# Reshaping a minibinder's interface with a TusA family protein

The target was a bacterial sulfurtransferase TusA family protein.

Target sequence: MKTLKMDIRGQVCPSSLLLVLREINRQHRDLIAGHLRMVILTDNRDATGTVPEAVRNMGVDAVVEKVGGYYRITTQQLKH

Starting binder sequence: SPEEEARDRAVALILLLELERLLGGIPAMHGYIERHRRYFEAGQYKRAMAFFDEIVDAYLEWEREEKRRRRNQ

A model of the two together, with the target as the first chain:
């Protein structure tokens, strides 16, 4: 399994969020299959709603963690 | 399969809603958003998803041109 890390801390919307959504869209088959995990670092709370919603709609779960002054969003396969 | 189609529809829908929310105030992007919407309404969800990449490229090009315009005032 591979991990793809995207650090968008300090980047402005909407470009930063669009780039994350594009990458999720490009990787959706590997995310669903469990071949890829994505880790997104962001200081934008908007992403903590949008990104998990997008991956959950394709059948992939996401965990959001507040880490000091920013957020870490990690994708994971849904359990049975 | 029905399950795959349902997933594709859900993804295409969230992408459309985010495009409208994030880019709907930019007139240059309206035609791109409308085309994504047309694919979605026609049930062509994979085409909508594939077109999303083109929309992001178009936005990034627009953003680059906007920055150049501001510098050259």
């Amino acid at each position: 399994m591979k991990t793809l890390k995207m650090d968008i801390r300090g980047q402005v919307c909407p470009s930063s969020l669009l780039l994350v959504l594009r990458e999720i869209n490009r990787q959706h088959r590997d995310l669903i299959a469990g071949h890829l995990r994505m880790v997104i670092l962001t200081d934008n709370r908007d992403a903590t709603g949008t990104v998990p919603e997008a991956v959950r709609n394709m059948g992939v779960d996401a965990v959001v963690e507040k880490v000091g002054g920013y957020y870490r969003i990690t994708t994971q396969q849904l359990k049975h | 399969s029905p399950e795959e189609e349902a997933r594709d529809r859900a993804v295409a829908l969230i992408l459309l809603l985010e495009l409208e929310r994030l880019l709907g105030g930019i007139p240059a992007m309206h035609g791109y958003i409308e085309r994504h919407r047309r694919y979605f309404e026609a049930g062509q969800y994979k085409r909508a998803m594939a077109f999303f990449d083109e929309i992001v490229d178009a936005y990034l090009e627009w953003e680059r041109e906007e920055k150049r315009r501001r510098r050259n005032q």

All structures and outcomes here were computed, with each candidate judged by an interface score from a structure prediction model rather than by experiment.

## The Pro14–Leu18 patch and the rim

The first candidate combined p.Leu19Phe, p.Leu23Lys and p.Tyr59His. Binder Leu19 had grazed target Leu18, Leu23 had packed on target Pro14 and Leu18, and Tyr59 had covered those two and Ser15. By the score it was far inferior to the start, and no reliable binding pose emerged. Bringing charged and polar groups onto a greasy patch may have been responsible, though no substitution could be blamed individually.

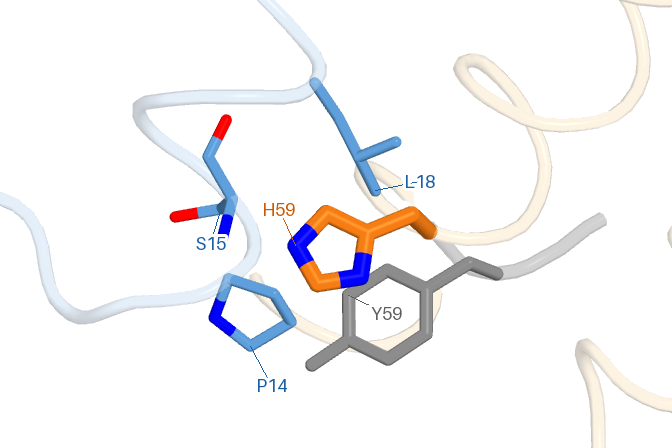
The p.Tyr59His substitution beside target Pro14, Ser15 and Leu18, with the old side chain gray, the new one orange and target residues blue. In every panel, a dashed line is a polar contact in that particular model; the discussion ignores those that don't recur across predictions.

Next came p.Arg7Val in the binder's first helix, where arginine had lain against target Met58. This candidate was superior by the score and became the running best. Valine packed on target Ile32 instead, while binder Met49 lost touch with target His28. A compact nonpolar side chain plausibly suited this rim better than a long, charged one.

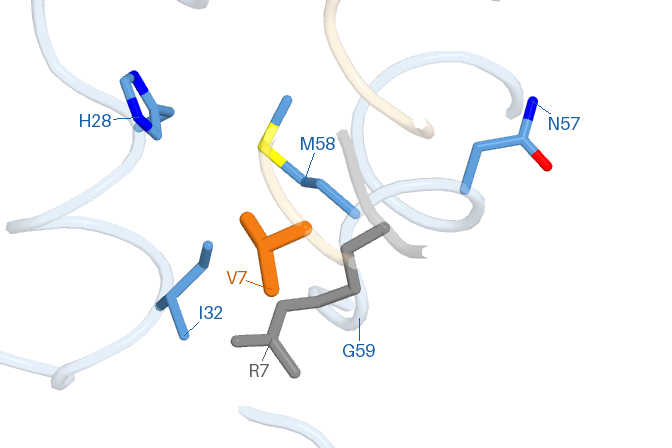
The p.Arg7Val site with target His28, Ile32, Asn57 and Met58.

## Around target Asn25

In the binder's third helix, p.Met49Arg replaced a residue that held target Asn25 only through a backbone hydrogen bond. The score rated it superior, and it was carried forward. Arginine kept that bond and added two, to the side chain and backbone of Asn25, while binder Ile14 shifted toward target Asn57 and Met58. The gain probably came from hydrogen-bond donors that methionine's side chain lacked.

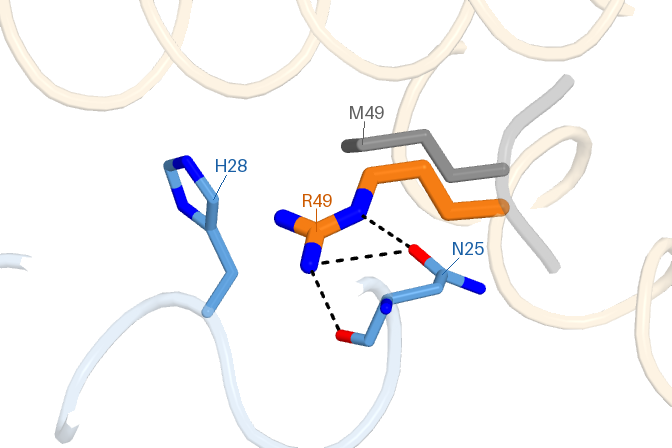
The p.Met49Arg site with target Asn25 and His28.

The following candidate carried p.Arg38Ala, p.Glu54Asp and p.Tyr59Phe. Of the old residues, only Tyr59 had steady contacts, with target Pro14, Ser15 and Leu18. It scored level with the running best and was set aside. Phenylalanine covered the same three residues, suggesting that the hydroxyl was dispensable.

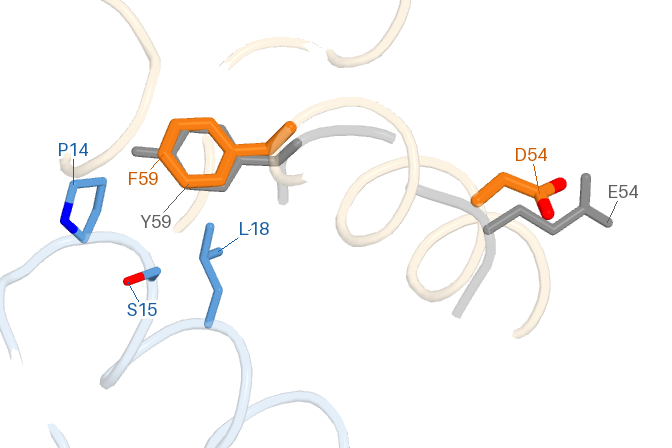
The p.Tyr59Phe and p.Glu54Asp substitutions, shown with target Pro14, Ser15 and Leu18.

With p.Leu15Tyr, a first-helix leucine resting on target Asn25 and Met58 became aromatic. The result was inferior by the score. Tyrosine packed on target Leu21 and Asn25 and hydrogen-bonded to the Leu21 backbone, but it left Met58, as did binder Ile14. Binder Arg49 also lost its bond to the Asn25 backbone, so the new contacts apparently cost more than they returned.

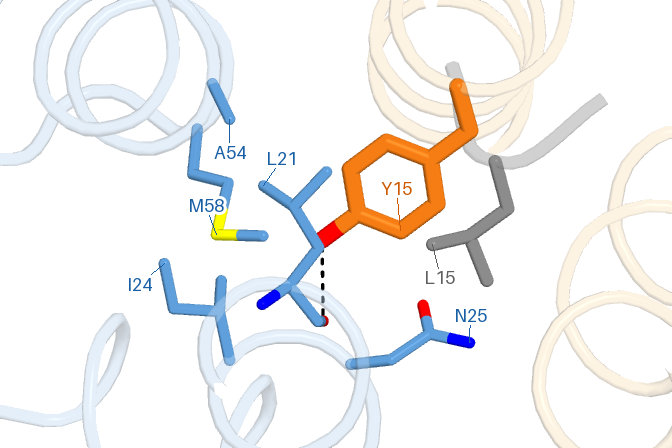
The p.Leu15Tyr site with target Leu21, Asn25 and Met58.

## The third helix and the face around target Arg22

Binder Asp53 had packed on target Arg22 and formed a salt bridge with target Arg26 before p.Asp53Asn removed its charge. The score was essentially unchanged. Asparagine stayed against Arg22 and hydrogen-bonded to target Asn25, so the salt bridge seemed replaceable.

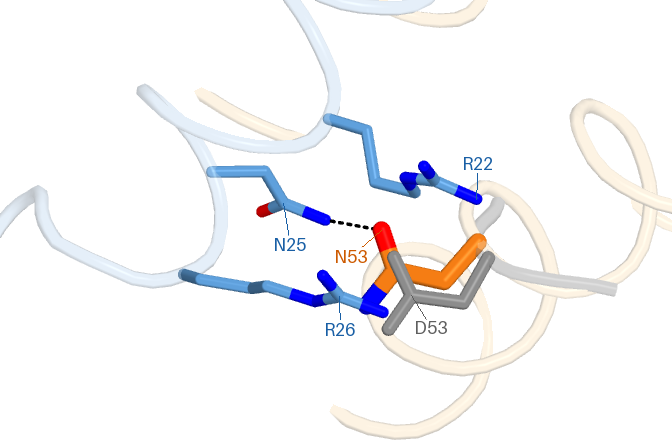
The p.Asp53Asn site with target Arg22, Asn25 and Arg26.

One position earlier, p.Phe52Tyr added a hydroxyl to a ring lying on target Leu21 and Arg22. This candidate was comparable to the running best. Tyrosine kept the packing and bonded to the target Leu18 backbone, perhaps merely repaying the cost of taking its hydroxyl out of water.

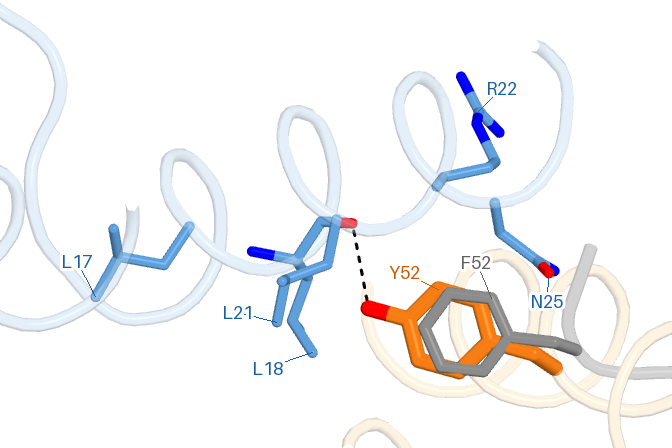
The p.Phe52Tyr site with target Leu18, Leu21 and Arg22.

Both positions then changed together in p.Phe52Leu and p.Asp53Ser, joined by p.Glu63Asp at a residue that had just brushed target Ser15. The score could not separate this candidate from the running best. Leu52 packed on target Arg22 and Asn25, while Ser53 and Asp63 made only glancing contacts. Neither the ring nor the salt bridge appeared essential, although binder Leu15 may have compensated by picking up target Leu21.

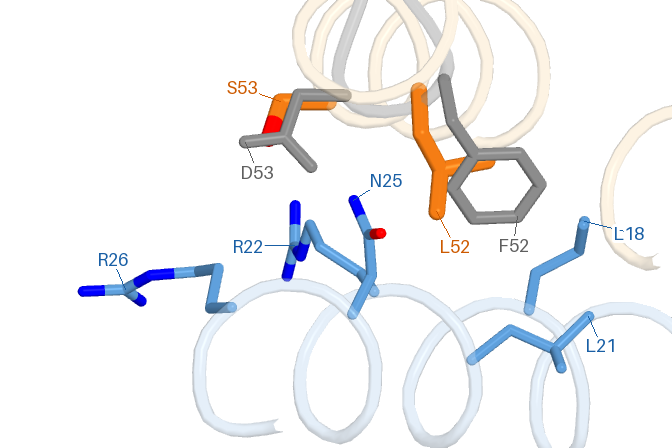
The p.Phe52Leu and p.Asp53Ser substitutions with target Leu21, Arg22, Asn25 and Arg26.

## Between target Leu21, Asn25 and Met58

Binder Leu15, still against target Asn25 and Met58, was altered by p.Leu15Gln. By the score, the candidate was inferior. Glutamine hydrogen-bonded to Asn25 but gave up the leucine's packing. As with tyrosine, binder Ile14 left Met58, Val11 left target His28 and Arg49 lost a bond. Two different shapes causing the same losses suggested that leucine's nonpolar fit kept its neighbours seated.

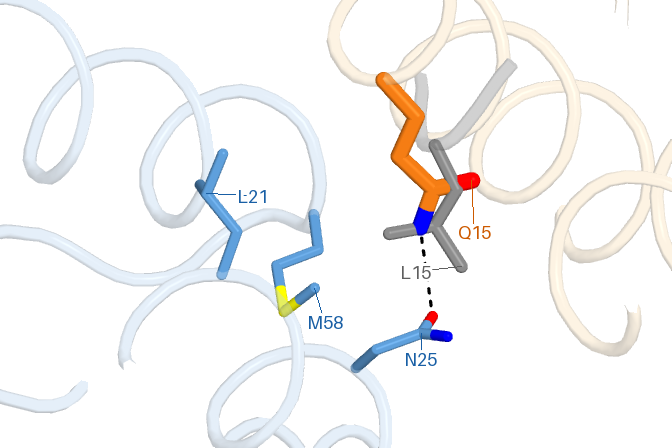
The p.Leu15Gln site with target Leu21, Asn25 and Met58.

Another candidate joined p.Glu18Tyr, p.Glu34Asp and p.Ile55Val. Binder Glu18 had packed on target Leu21, while the other two had no lasting contacts. It proved superior by the score, and all three substitutions entered the running best. Tyr18 spread across target Leu17, Leu21 and Ala54 and hydrogen-bonded to Asn57. Binder Leu15 also reached Leu21, and binder Arg21 paired with target Glu53. Exchanging a carboxylate for a ring on this nonpolar surface was the likeliest explanation, but it was not tested alone.

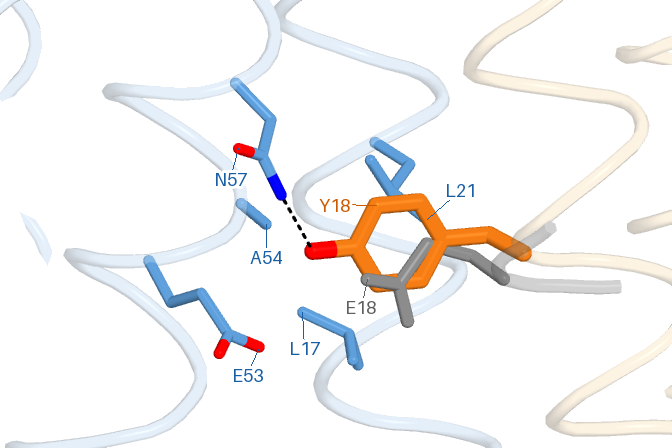
The p.Glu18Tyr site with target Leu17, Leu21, Ala54 and Asn57.

The set p.Leu17Gly, p.Tyr45His and p.Tyr59Phe altered two residues without steady contacts and the tyrosine over target Pro14, Ser15 and Leu18. It made no real difference to the score. Phenylalanine again preserved the ring's contacts, though binder Leu23 slipped off Pro14.

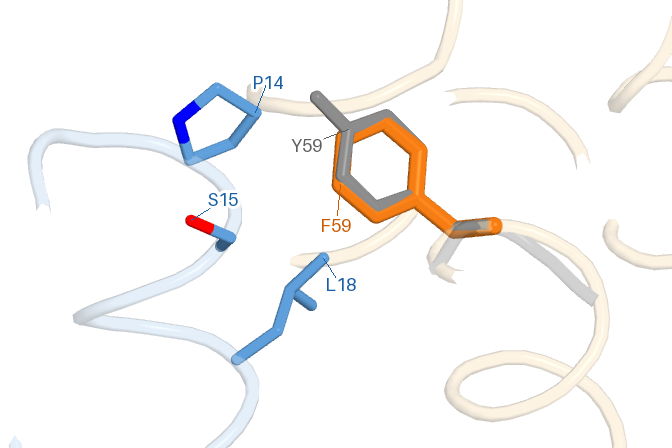
The p.Tyr59Phe site with target Pro14, Ser15 and Leu18.

In p.Arg49Gln, the arginine hydrogen-bonded to target Asn25 gave way to a shorter, neutral residue. This candidate was inferior by the score. As with methionine, only the bond from the binder's backbone remained, which pointed to arginine's reach and donors as the useful features. Binder Tyr18 also lost target Leu17 and Asn57, and binder Lys46 came near the like-charged target Arg29.

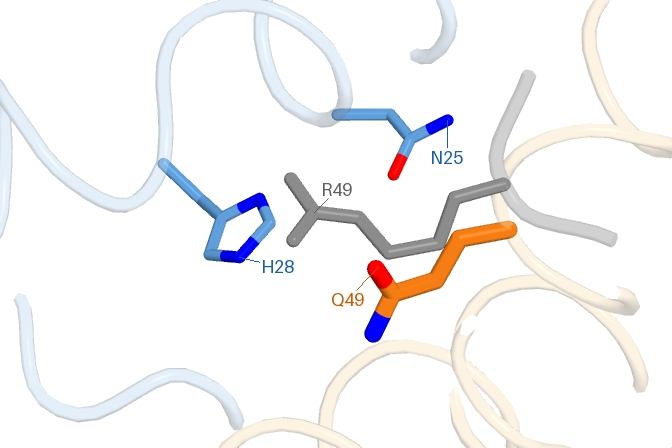
The p.Arg49Gln site with target Asn25 and His28.

Then p.Tyr18Pro replaced the ring that contacted target Leu17, Leu21, Ala54 and Asn57. The score placed it far below the running best, a markedly inferior result. Proline touched only Leu21, binder Ile14 and Leu15 left target Met58, and the salt bridge to target Glu53 disappeared. Lacking a backbone NH, proline probably disturbed the helix as well, so the loss could not be assigned to the missing ring alone.

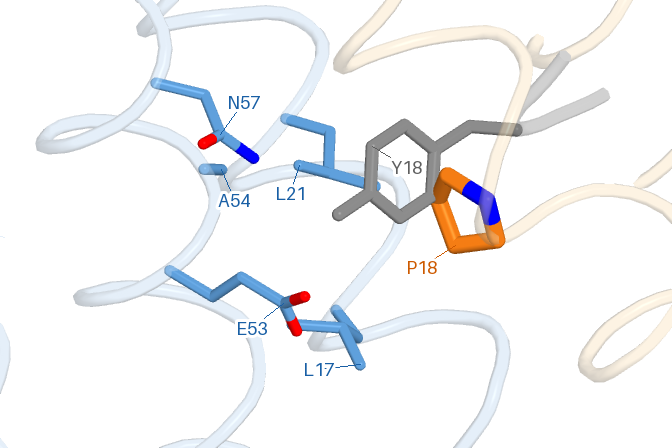
The p.Tyr18Pro site with target Leu17, Leu21, Ala54 and Asn57.

## Along the first helix

The conservative p.Arg21Lys altered the binder's partner in the salt bridge with target Glu53. The candidate scored about the same as the running best. Lysine made no steady contact, implying that this ion pair contributed little.

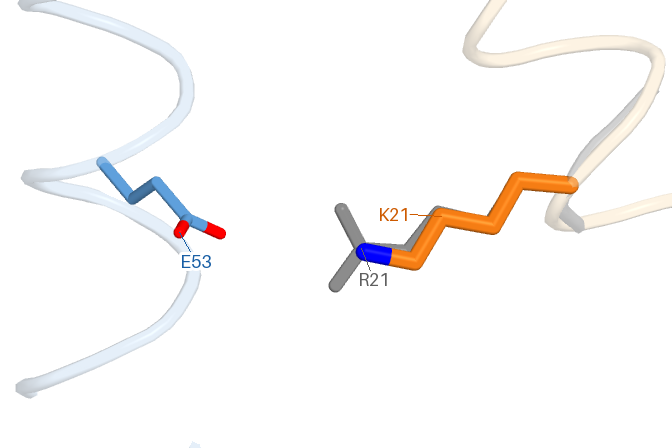
The p.Arg21Lys site with target Glu53.

The substitutions p.Leu17Gly, p.Phe40Val and p.Arg70Gly fell one in each binder helix, all at residues without persistent target contacts. The score hardly moved, and the replacements also stayed clear of the target. That said little about folding stability, which glycines in helices often reduce.

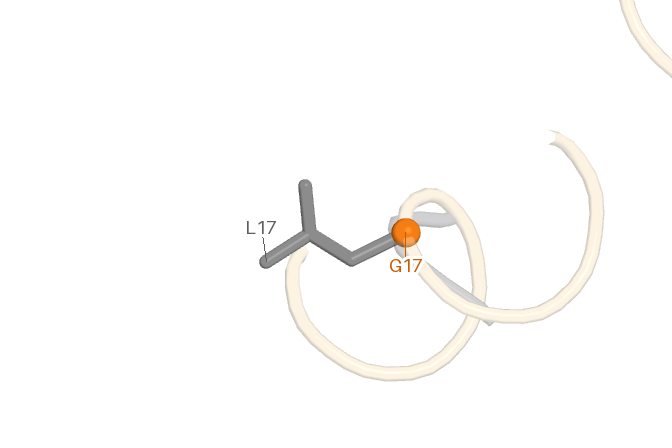
The p.Leu17Gly site, with no target residue close enough to be drawn.

A further candidate combined p.Glu4Val, p.Leu22Gly and p.Leu60Ile. Binder Glu4 had paired with target Arg29, Leu22 had packed on target Pro14, Leu17 and Leu18, and Leu60 had skimmed target Ser15, Leu19 and Arg22. It came out inferior by the score. Val4 lost the salt bridge, Gly22 scarcely reached Pro14, and Ile60 remained marginal. Stripping leucine from the hydrophobic patch was the most plausible cause, though the substitutions were not separated.

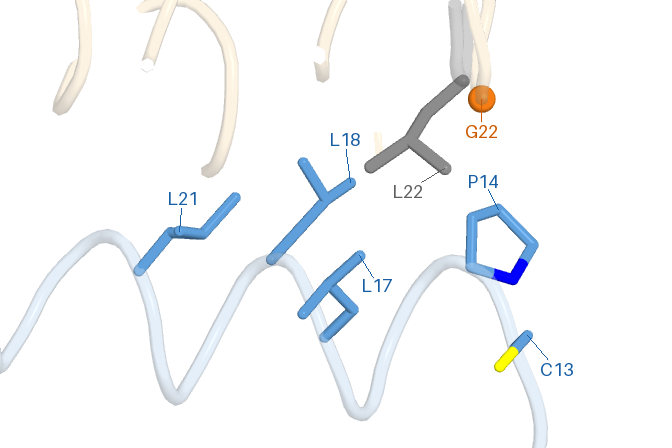
The p.Leu22Gly site with target Pro14, Leu17 and Leu18.

With p.Ile14Thr, a residue packed on target Met58 became smaller and more polar. The score showed no appreciable change. Threonine, also branched, contacted target Ala54, Asn57 and Met58. Binder Tyr18 gained target Thr50 while losing Leu17 and its bond to Asn57, so that hydrogen bond seemed optional.

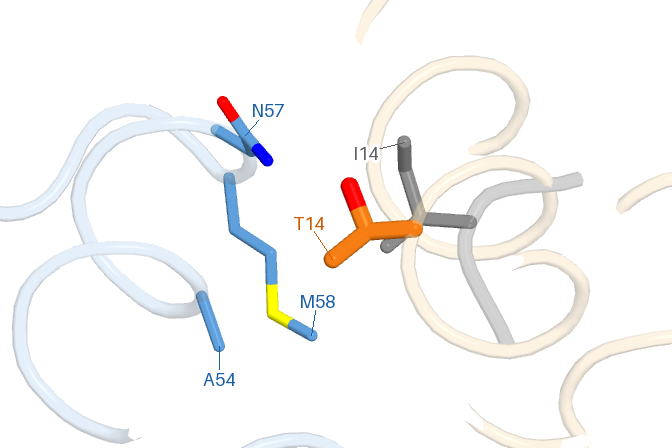
The p.Ile14Thr site with target Ala54, Asn57 and Met58.

## The resulting interface

The best design carried p.Arg7Val, p.Glu18Tyr, p.Glu34Asp, p.Ile55Val and p.Met49Arg. It was far superior to the start by the score, and its interface was predicted with confidence.

Final binder sequence: SPEEEAVDRAVALILLLYLERLLGGIPAMHGYIDRHRRYFEAGQYKRARAFFDEVVDAYLEWEREEKRRRRNQ

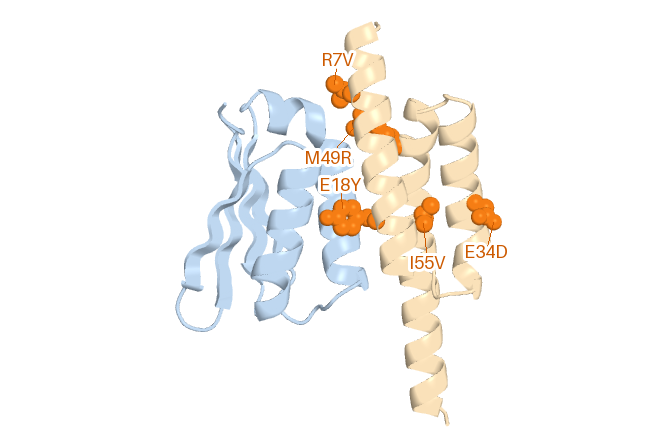
The whole final complex, with the target pale blue, the binder pale orange and side chains that differ from the start as orange spheres.

The predictions favored nonpolar cover for the target's helical face. On the binder, that meant leucines at 22 and 23 and tyrosine or phenylalanine at 59 over the target's Pro14–Leu18 patch, though these were only changed in combinations. It also meant leucine at 15 against target Leu21, Asn25 and Met58, and probably tyrosine at 18 over target Leu21 and Ala54. Valine was preferred to arginine at binder position 7, although it had no steady contact in the final model.

The clearest polar preference was for binder Arg49 reaching target Asn25. The salt bridges from binder positions 21 and 53 could each be lost without evident penalty, while position 52 accepted tyrosine or leucine and position 14 accepted threonine. The predictions argued against proline at 18, trading Leu15's packing for a hydrogen bond, and probably against placing charge or glycine over the target's Pro14–Leu18 patch.